Designing a nanobody against the HP domain of human actin-binding LIM protein 1

Target HP domain: MLEPKIFPYEMLMVTNRGRNKILREVDRTRLERHLAPEVFREIFGMSIQEFDRLPLWRRNDMKKKAKLF

Starting nanobody: QVQLVESGGGLVQAGGSLRLSCAASGRTSNIAAMGWFRRAPGKEREFVATIYWRSGTIFYTDSVKGRFTISRDHAKNTVSLQMNSLRPEDTAVYYCAALDITRPGPDLNVDMYWGQGTRVTVSA

Predicted complex (target, then binder):
């Protein structure tokens, strides 16, 4: 049973990540999955379920703007 | 466009306490979170604590849990860090950070602002 470890957004942002220790615990292709649900909503303005219904190009654009891509 | 001013650093003996404050000014209406990072000599800046403005969600790095308490002042866009049971390894420059999210959702824009830092020295 795999659950993503939850981190503060500030630790997941590509511009703020330190060297390597936190990165071993995250899937770097799916950084947004490591957000607490309430933080996800605060950043993206929607739930992850709503986000997953968006087309891929929109999801990638939003992740890039959130510095999670 | 957001300015952050830290205060409250200083010299304290191990086991002692300090309270850091950070006030945000400028265009503060889109601040989504405020928190603290620290940089010890010869090390990379590391996350300490953050509080998210709407949800009230709080995170601490493991080494400070139970000793540090982050809080916010509802009137002044101010975050504080109460640091108790200080240890020499807490010695660092502490930086206030603010997360600004101007358009949540499809038109998202995210910026992060940093203060100058305030020095905390914990003597044995």
């Amino acid at each position: 049973m795999l659950e993503p470890k939850i981190f503060p957004y500030e630790m997941l942002m590509v511009t703020n990540r330190g060297r390597n220790k936190i990165l071993r615990e995250v899937d770097r292709t799916r950084l947004e999955r490591h957000l607490a649900p309430e933080v996800f909503r605060e950043i993206f303005g929607m739930s992850i379920q709503e986000f997953d219904r968006l087309p891929l190009w929109r999801r990638n654009d939003m992740k890039k703007k959130a510095k999670l891509f | 466009q957001v300015q952050l001013v830290e205060s409250g650093g200083g010299l304290v003996q191990a086991g002692g306490s300090l309270r850091l404050s950070c006030a945000a000014s400028g265009r503060t209406s889109n601040i989504a979170a405020m928190g603290w990072f620290r940089r010890a000599p010869g090390k990379e800046r590391e996350f300490v604590a953050t509080i998210y403005w709407r949800s009230g969600t709080i995170f601490y790095t493991d080494s400070v849990k139970g000793r540090f308490t982050i809080s916010r002042d509802h009137a002044k866009n101010t975050v504080s860090l109460q640091m108790n049971s200080l240890r020499p390894e807490d010695t660092a420059v502490y930086y206030c950070a603010a997360l600004d999210i101007t358009r949540p959702g499809p038109d998202l824009n995210v910026d992060m602002y940093w203060g100058q830092g305030t020095r905390v020295t914990v003597s044995a």

The site combined helices and loops of the target. It offered the acidic side chains of E10, E38 and E42 alongside largely nonpolar surface from I6 to Y9 and around V39, I43, F44 and A66. The starting binder covered it with CDR2 and CDR3, helped by CDR1 and the framework. Residues are numbered sequentially along each chain.

Each variant was made from the best design so far, called the baseline, and compared with it. All structures, gains, losses and ties described here were computed rather than measured.

The modeled complex suggested that the first substitution, A33S, left binding about unchanged. The CDR1 alanine had only grazed target E10, whereas serine added a hydroxyl that hydrogen bonded to it. Elsewhere, binder R103 gained a hydrogen bond to the backbone of target F44, and binder E44 lost one to the backbone of target R19. These changes may have offset each other, and the baseline stayed.

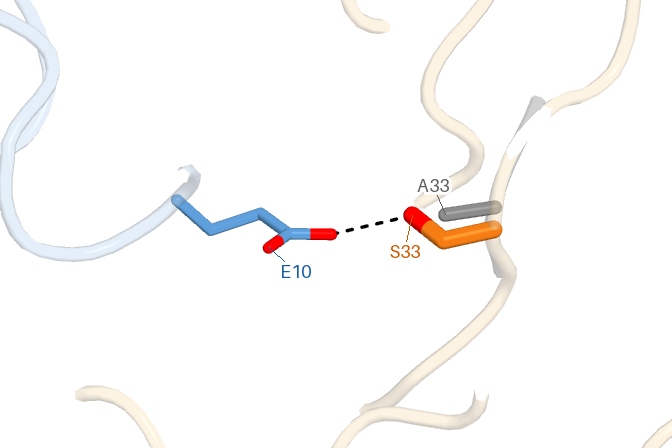
Close-up of A33S beside target E10, with the old side chain in gray, the new one in orange and the target in blue. Dashes in these pictures mark polar contacts in a single prediction; the discussion ignores those that don't recur across predictions.

Y52A, in CDR2, was a predicted regression from the baseline. The tyrosine had lain against target Y9 and V39 while hydrogen bonding to E10 and the Y9 backbone. Alanine made no lasting contact, and the binder shifted on the target. Tyrosine probably suited this mixed surface because it offered both a broad ring and a polar tip.

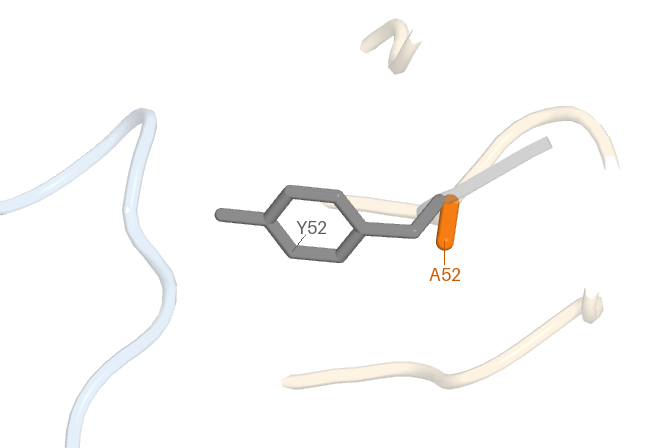
Close-up of Y52A, with the old binder laid onto the new pose and no target residue near enough to draw.

Put briefly, the prediction for Y52A with I101F and M112V was far worse. In the baseline's CDR3, I101 had touched target I43, and M112 had touched target E10 and M13. The variant could not be placed reliably, so there were no new contacts to interpret. Losing the tyrosine probably contributed, but the roles of the other substitutions could not be separated.

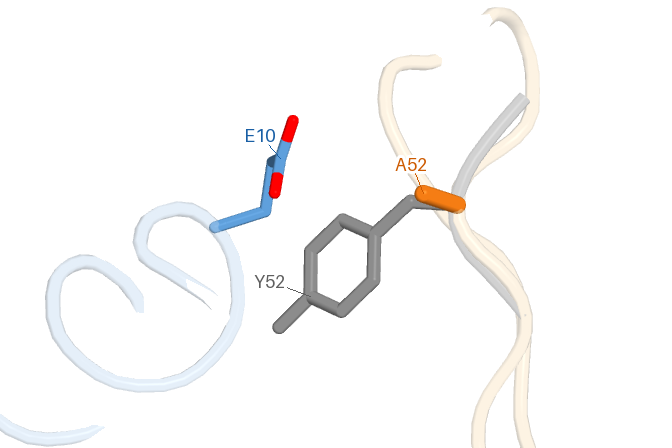
Close-up of Y52A near target E10, with the old binder laid onto the new pose.

Modeling suggested that D100T, L108P and M112I, all in CDR3, together loosened binding. Binder position 100 had no stable contact before or after. Proline kept the leucine's contacts with target F44, K65 and A66 and added I43, while I112 added target Y9. However, binder Y52 lost its hydrogen bond to the target Y9 backbone. That loss, or proline's restriction of the loop, may have outweighed the extra packing.

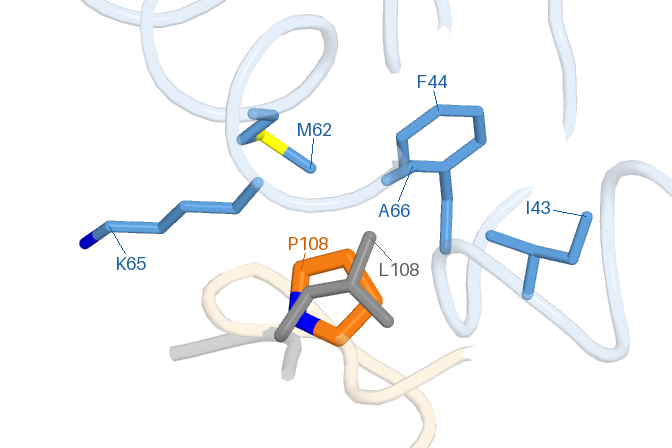
Close-up of L108P with target I43, F44, M62, K65 and A66.

T50K, T57M and V110D amounted to a large computed step back. The CDR2 threonines had hydrogen bonded to target E10 and E38, respectively, and V110 in CDR3 had rested against target Y9 and A66. No dependable binding arrangement emerged for the variant. Longer side chains may have crowded the threonine sites, or aspartate may have been costly to bury.

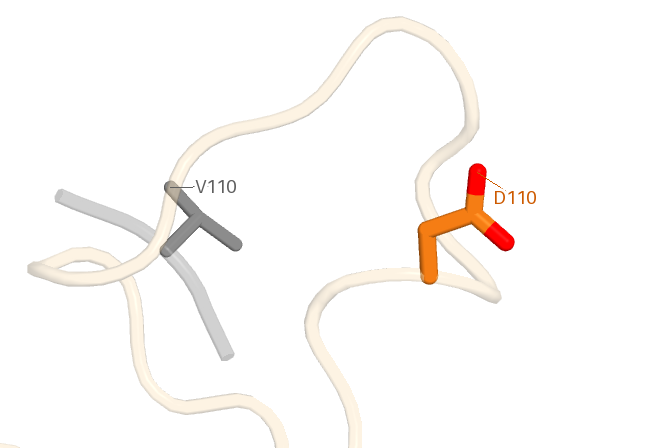
Close-up of V110D, with the old binder laid onto the new pose and no target residue within drawing range.

In a word, the prediction for F59Y was worse. This CDR2 phenylalanine had rested on target I6, F7 and P8. Tyrosine lost the F7 contact, and binder R54 and S55 came away from target E42 and E38. Since the only addition was a hydroxyl, this nonpolar patch seemed to prefer an unmodified ring.

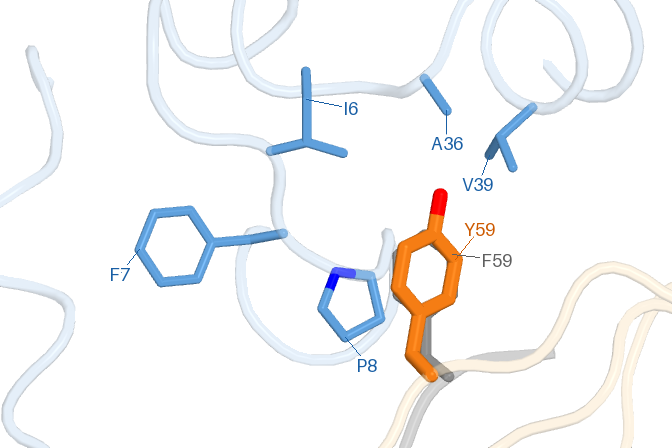
Close-up of F59Y with target I6, F7, P8, A36 and V39.

The modeled complex indicated that A32Y, I101M and M112T left binding much as it was. Y32 in CDR1 added a hydrogen bond to target E42, and M101 reached target Y9 as well as I43. T112 exchanged contacts with target E10 and M13 for a hydrogen bond to N16. Meanwhile, binder Y52 lost its bond to target E10, so gains and losses may have balanced. The starting design remained the baseline.

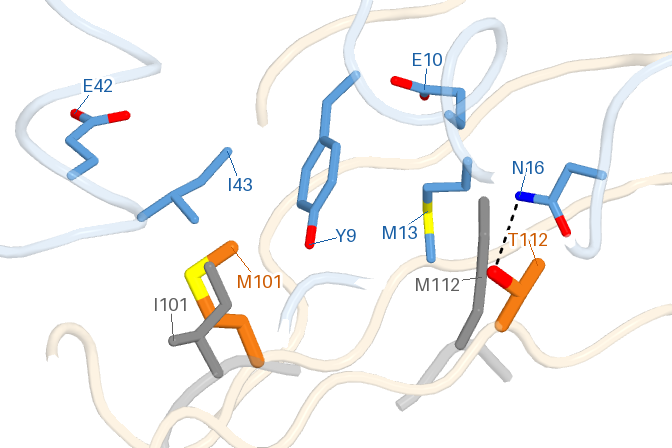
Close-up of M112T and I101M with target Y9, E10, M13, N16, E42 and I43.

R54I, D107G and M112Q were a predicted improvement and were carried forward. In CDR2, I54 still lay against target E42, and the backbones of binder W53 and I54 now hydrogen bonded to that glutamate. Backbone NH groups are good partners for a carboxylate, which may explain the gain. In CDR3, G107 gave up a marginal contact with target K65, and Q112 only brushed target E10, M13 and N16. No single substitution could be credited.

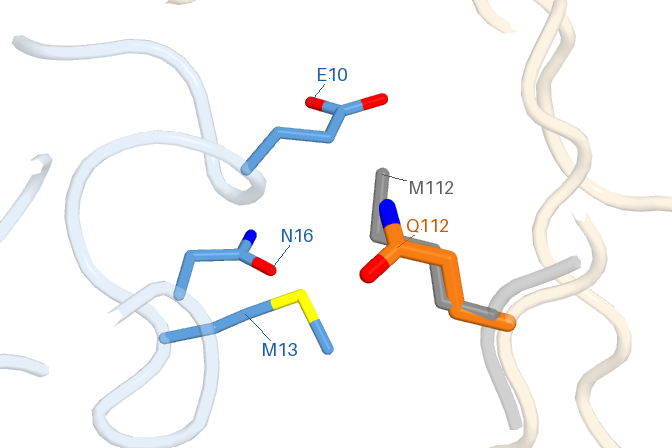
Close-up of M112Q with target E10, M13 and N16.

The computed verdict on V110I was neutral. Like valine, isoleucine touched target Y9 and hydrogen bonded through its backbone to target K67. It also reached target A66, although binder Y52 lost its packing against target Y9. The position seemed to tolerate a slightly larger nonpolar group without benefiting, and valine stayed.

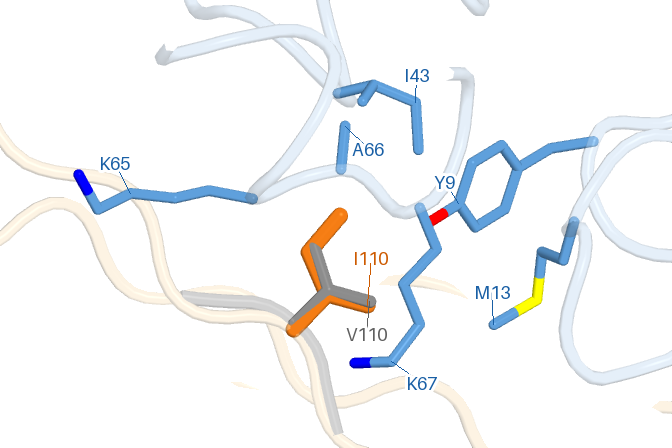
Close-up of V110I with target Y9, M13, I43, K65, A66 and K67.

Modeling suggested that I54Y, S55K and F59N probably weakened binding. Binder I54 and S55 had both hydrogen bonded to target E42. Afterward, Y54 had no persistent contact, and K55 formed a salt bridge with that glutamate instead. N59 kept only P8 of the nonpolar target patch, and binder Y52 lost its hydrogen bonds to target Y9 and E10. The new charge pairing apparently did not make up for these losses.

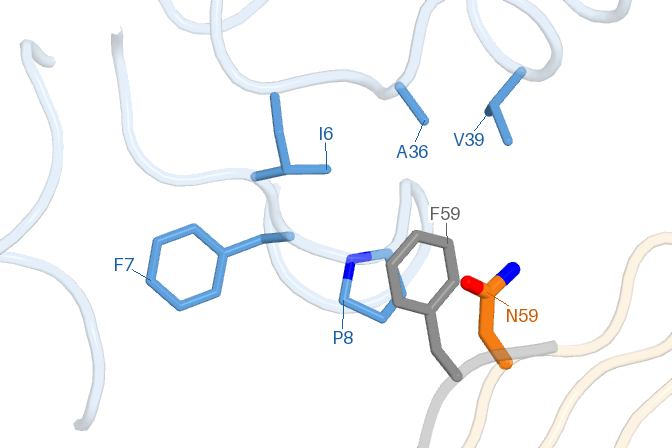
Close-up of F59N with target I6, F7, P8, A36 and V39.

L99V, in CDR3, was a computed advance and entered the baseline. Leucine had touched target Y9, E10 and M13, whereas valine touched only Y9 and E10. The contacts therefore did not explain the gain. A shorter, beta-branched side chain may have fitted with less strain.

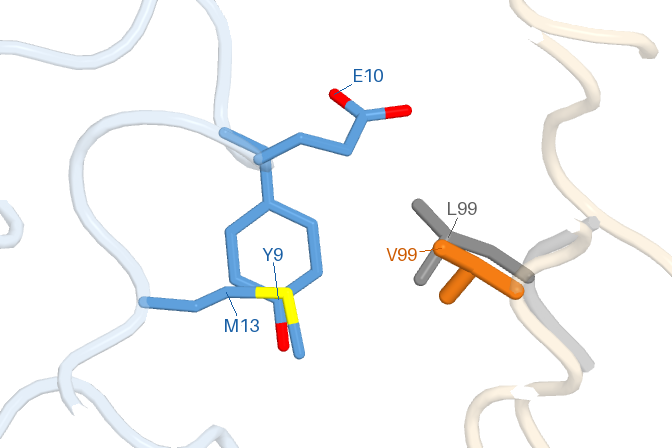
Close-up of L99V with target Y9, E10 and M13.

For A33S, tried again on this baseline, the one-word prediction was better, and it was kept. As before, serine turned a glancing contact with target E10 into a hydrogen bond, but this time no contact was lost elsewhere. The value of the same substitution evidently depended on the surrounding design.

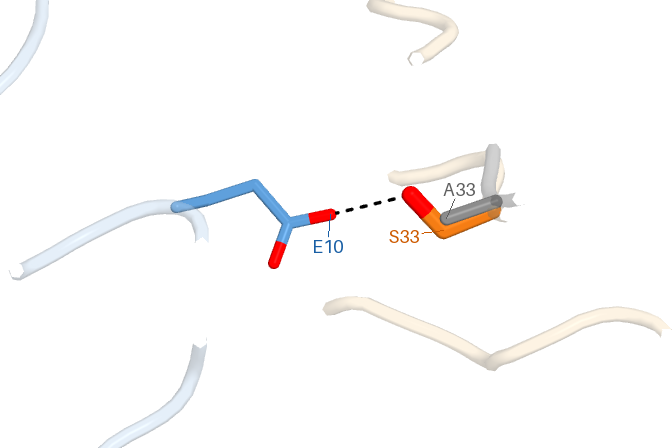
Close-up of A33S with target E10.

The modeled complex suggested that T50A, T57R and F59V loosened binding. Alanine removed the threonine's hydrogen bond to target E10. R57 replaced a hydrogen bond to target E38 with a salt bridge and touched A36 in place of V39. V59 reached target P8 but not I6 or F7. Again, a salt bridge seemed insufficient to offset lost hydrogen bonding and aromatic packing.

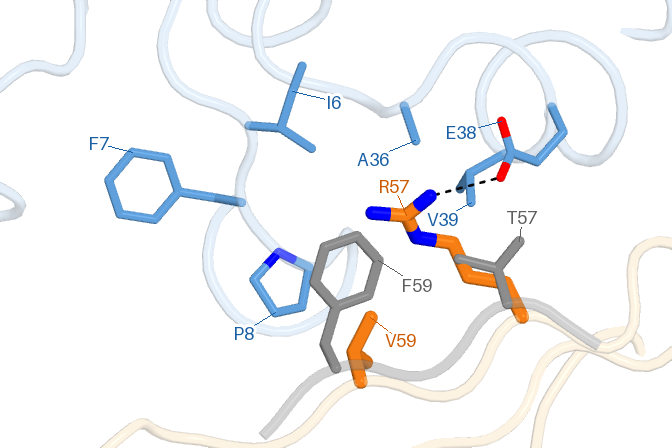
Close-up of T57R and F59V with target I6, F7, P8, A36, E38 and V39.

T57I brought essentially no predicted change and was not kept. Isoleucine still lay against target E38 but lost the hydrogen bond to it and the contact with V39. Elsewhere, binder Q112 gained a hydrogen bond to target T15. The hydroxyl at position 57 thus appeared dispensable.

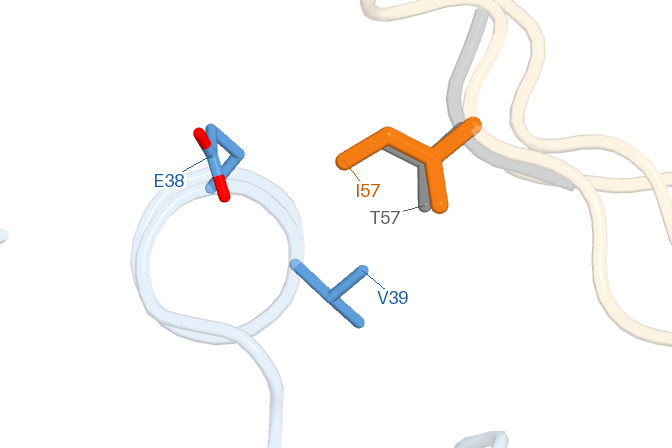
Close-up of T57I with target E38 and V39.

Summed up, the prediction for F59I, V110D and Q112M was worse. I59 lost target I6 and F7. D110 added hydrogen bonds to target Y9, K65 and K67, the latter two through its backbone, while M112 traded a hydrogen bond to target N16 for broader packing. Losing the ring or burying a charge may have cost more than the added contacts returned.

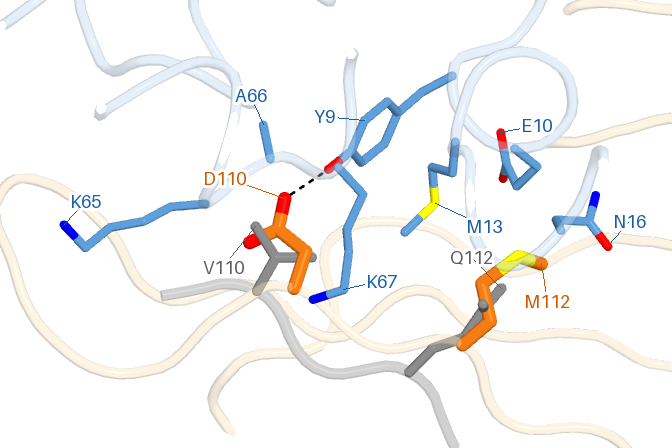
Close-up of V110D and Q112M with target Y9, E10, M13, N16, K65, A66 and K67.

The best design overall carried A33S, R54I, L99V, D107G and M112Q. It was predicted to bind far better than the start, with a confidently modeled interface.

Final nanobody: QVQLVESGGGLVQAGGSLRLSCAASGRTSNIASMGWFRRAPGKEREFVATIYWISGTIFYTDSVKGRFTISRDHAKNTVSLQMNSLRPEDTAVYYCAAVDITRPGPGLNVDQYWGQGTRVTVSA

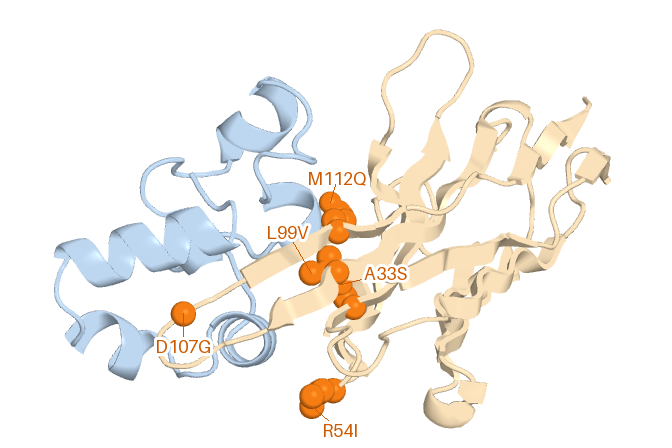
The whole final complex, with the target in pale blue, the binder in pale orange and the side chains that differ from the start as orange spheres.

The predictions favored a binder that met the target's glutamates with neutral hydrogen bond donors. Target E10 took the hydroxyls of binder S33, T50 and Y52, while target E42 took the binder backbone from W53 to S55 and the S55 hydroxyl. They also favored two aromatic residues, binder Y52 against target Y9 and V39, and binder F59 across target I6, F7 and P8. In CDR3, the favored design used aliphatic side chains, with V99 and V110 on target Y9, I101 on target I43, and L108 among target F44, M62, K65 and A66. Binder positions 57 and 112 appeared more tolerant.

The predictions argued most directly against shrinking binder Y52 or replacing F59, even with tyrosine. Replacing binder T50, or placing proline at 108 or aspartate at 110, also looked unfavorable, although these were tried only in combinations. Salt bridges to target E38 or E42 did not appear worth the sacrifice of existing hydrogen bonds and nonpolar fit.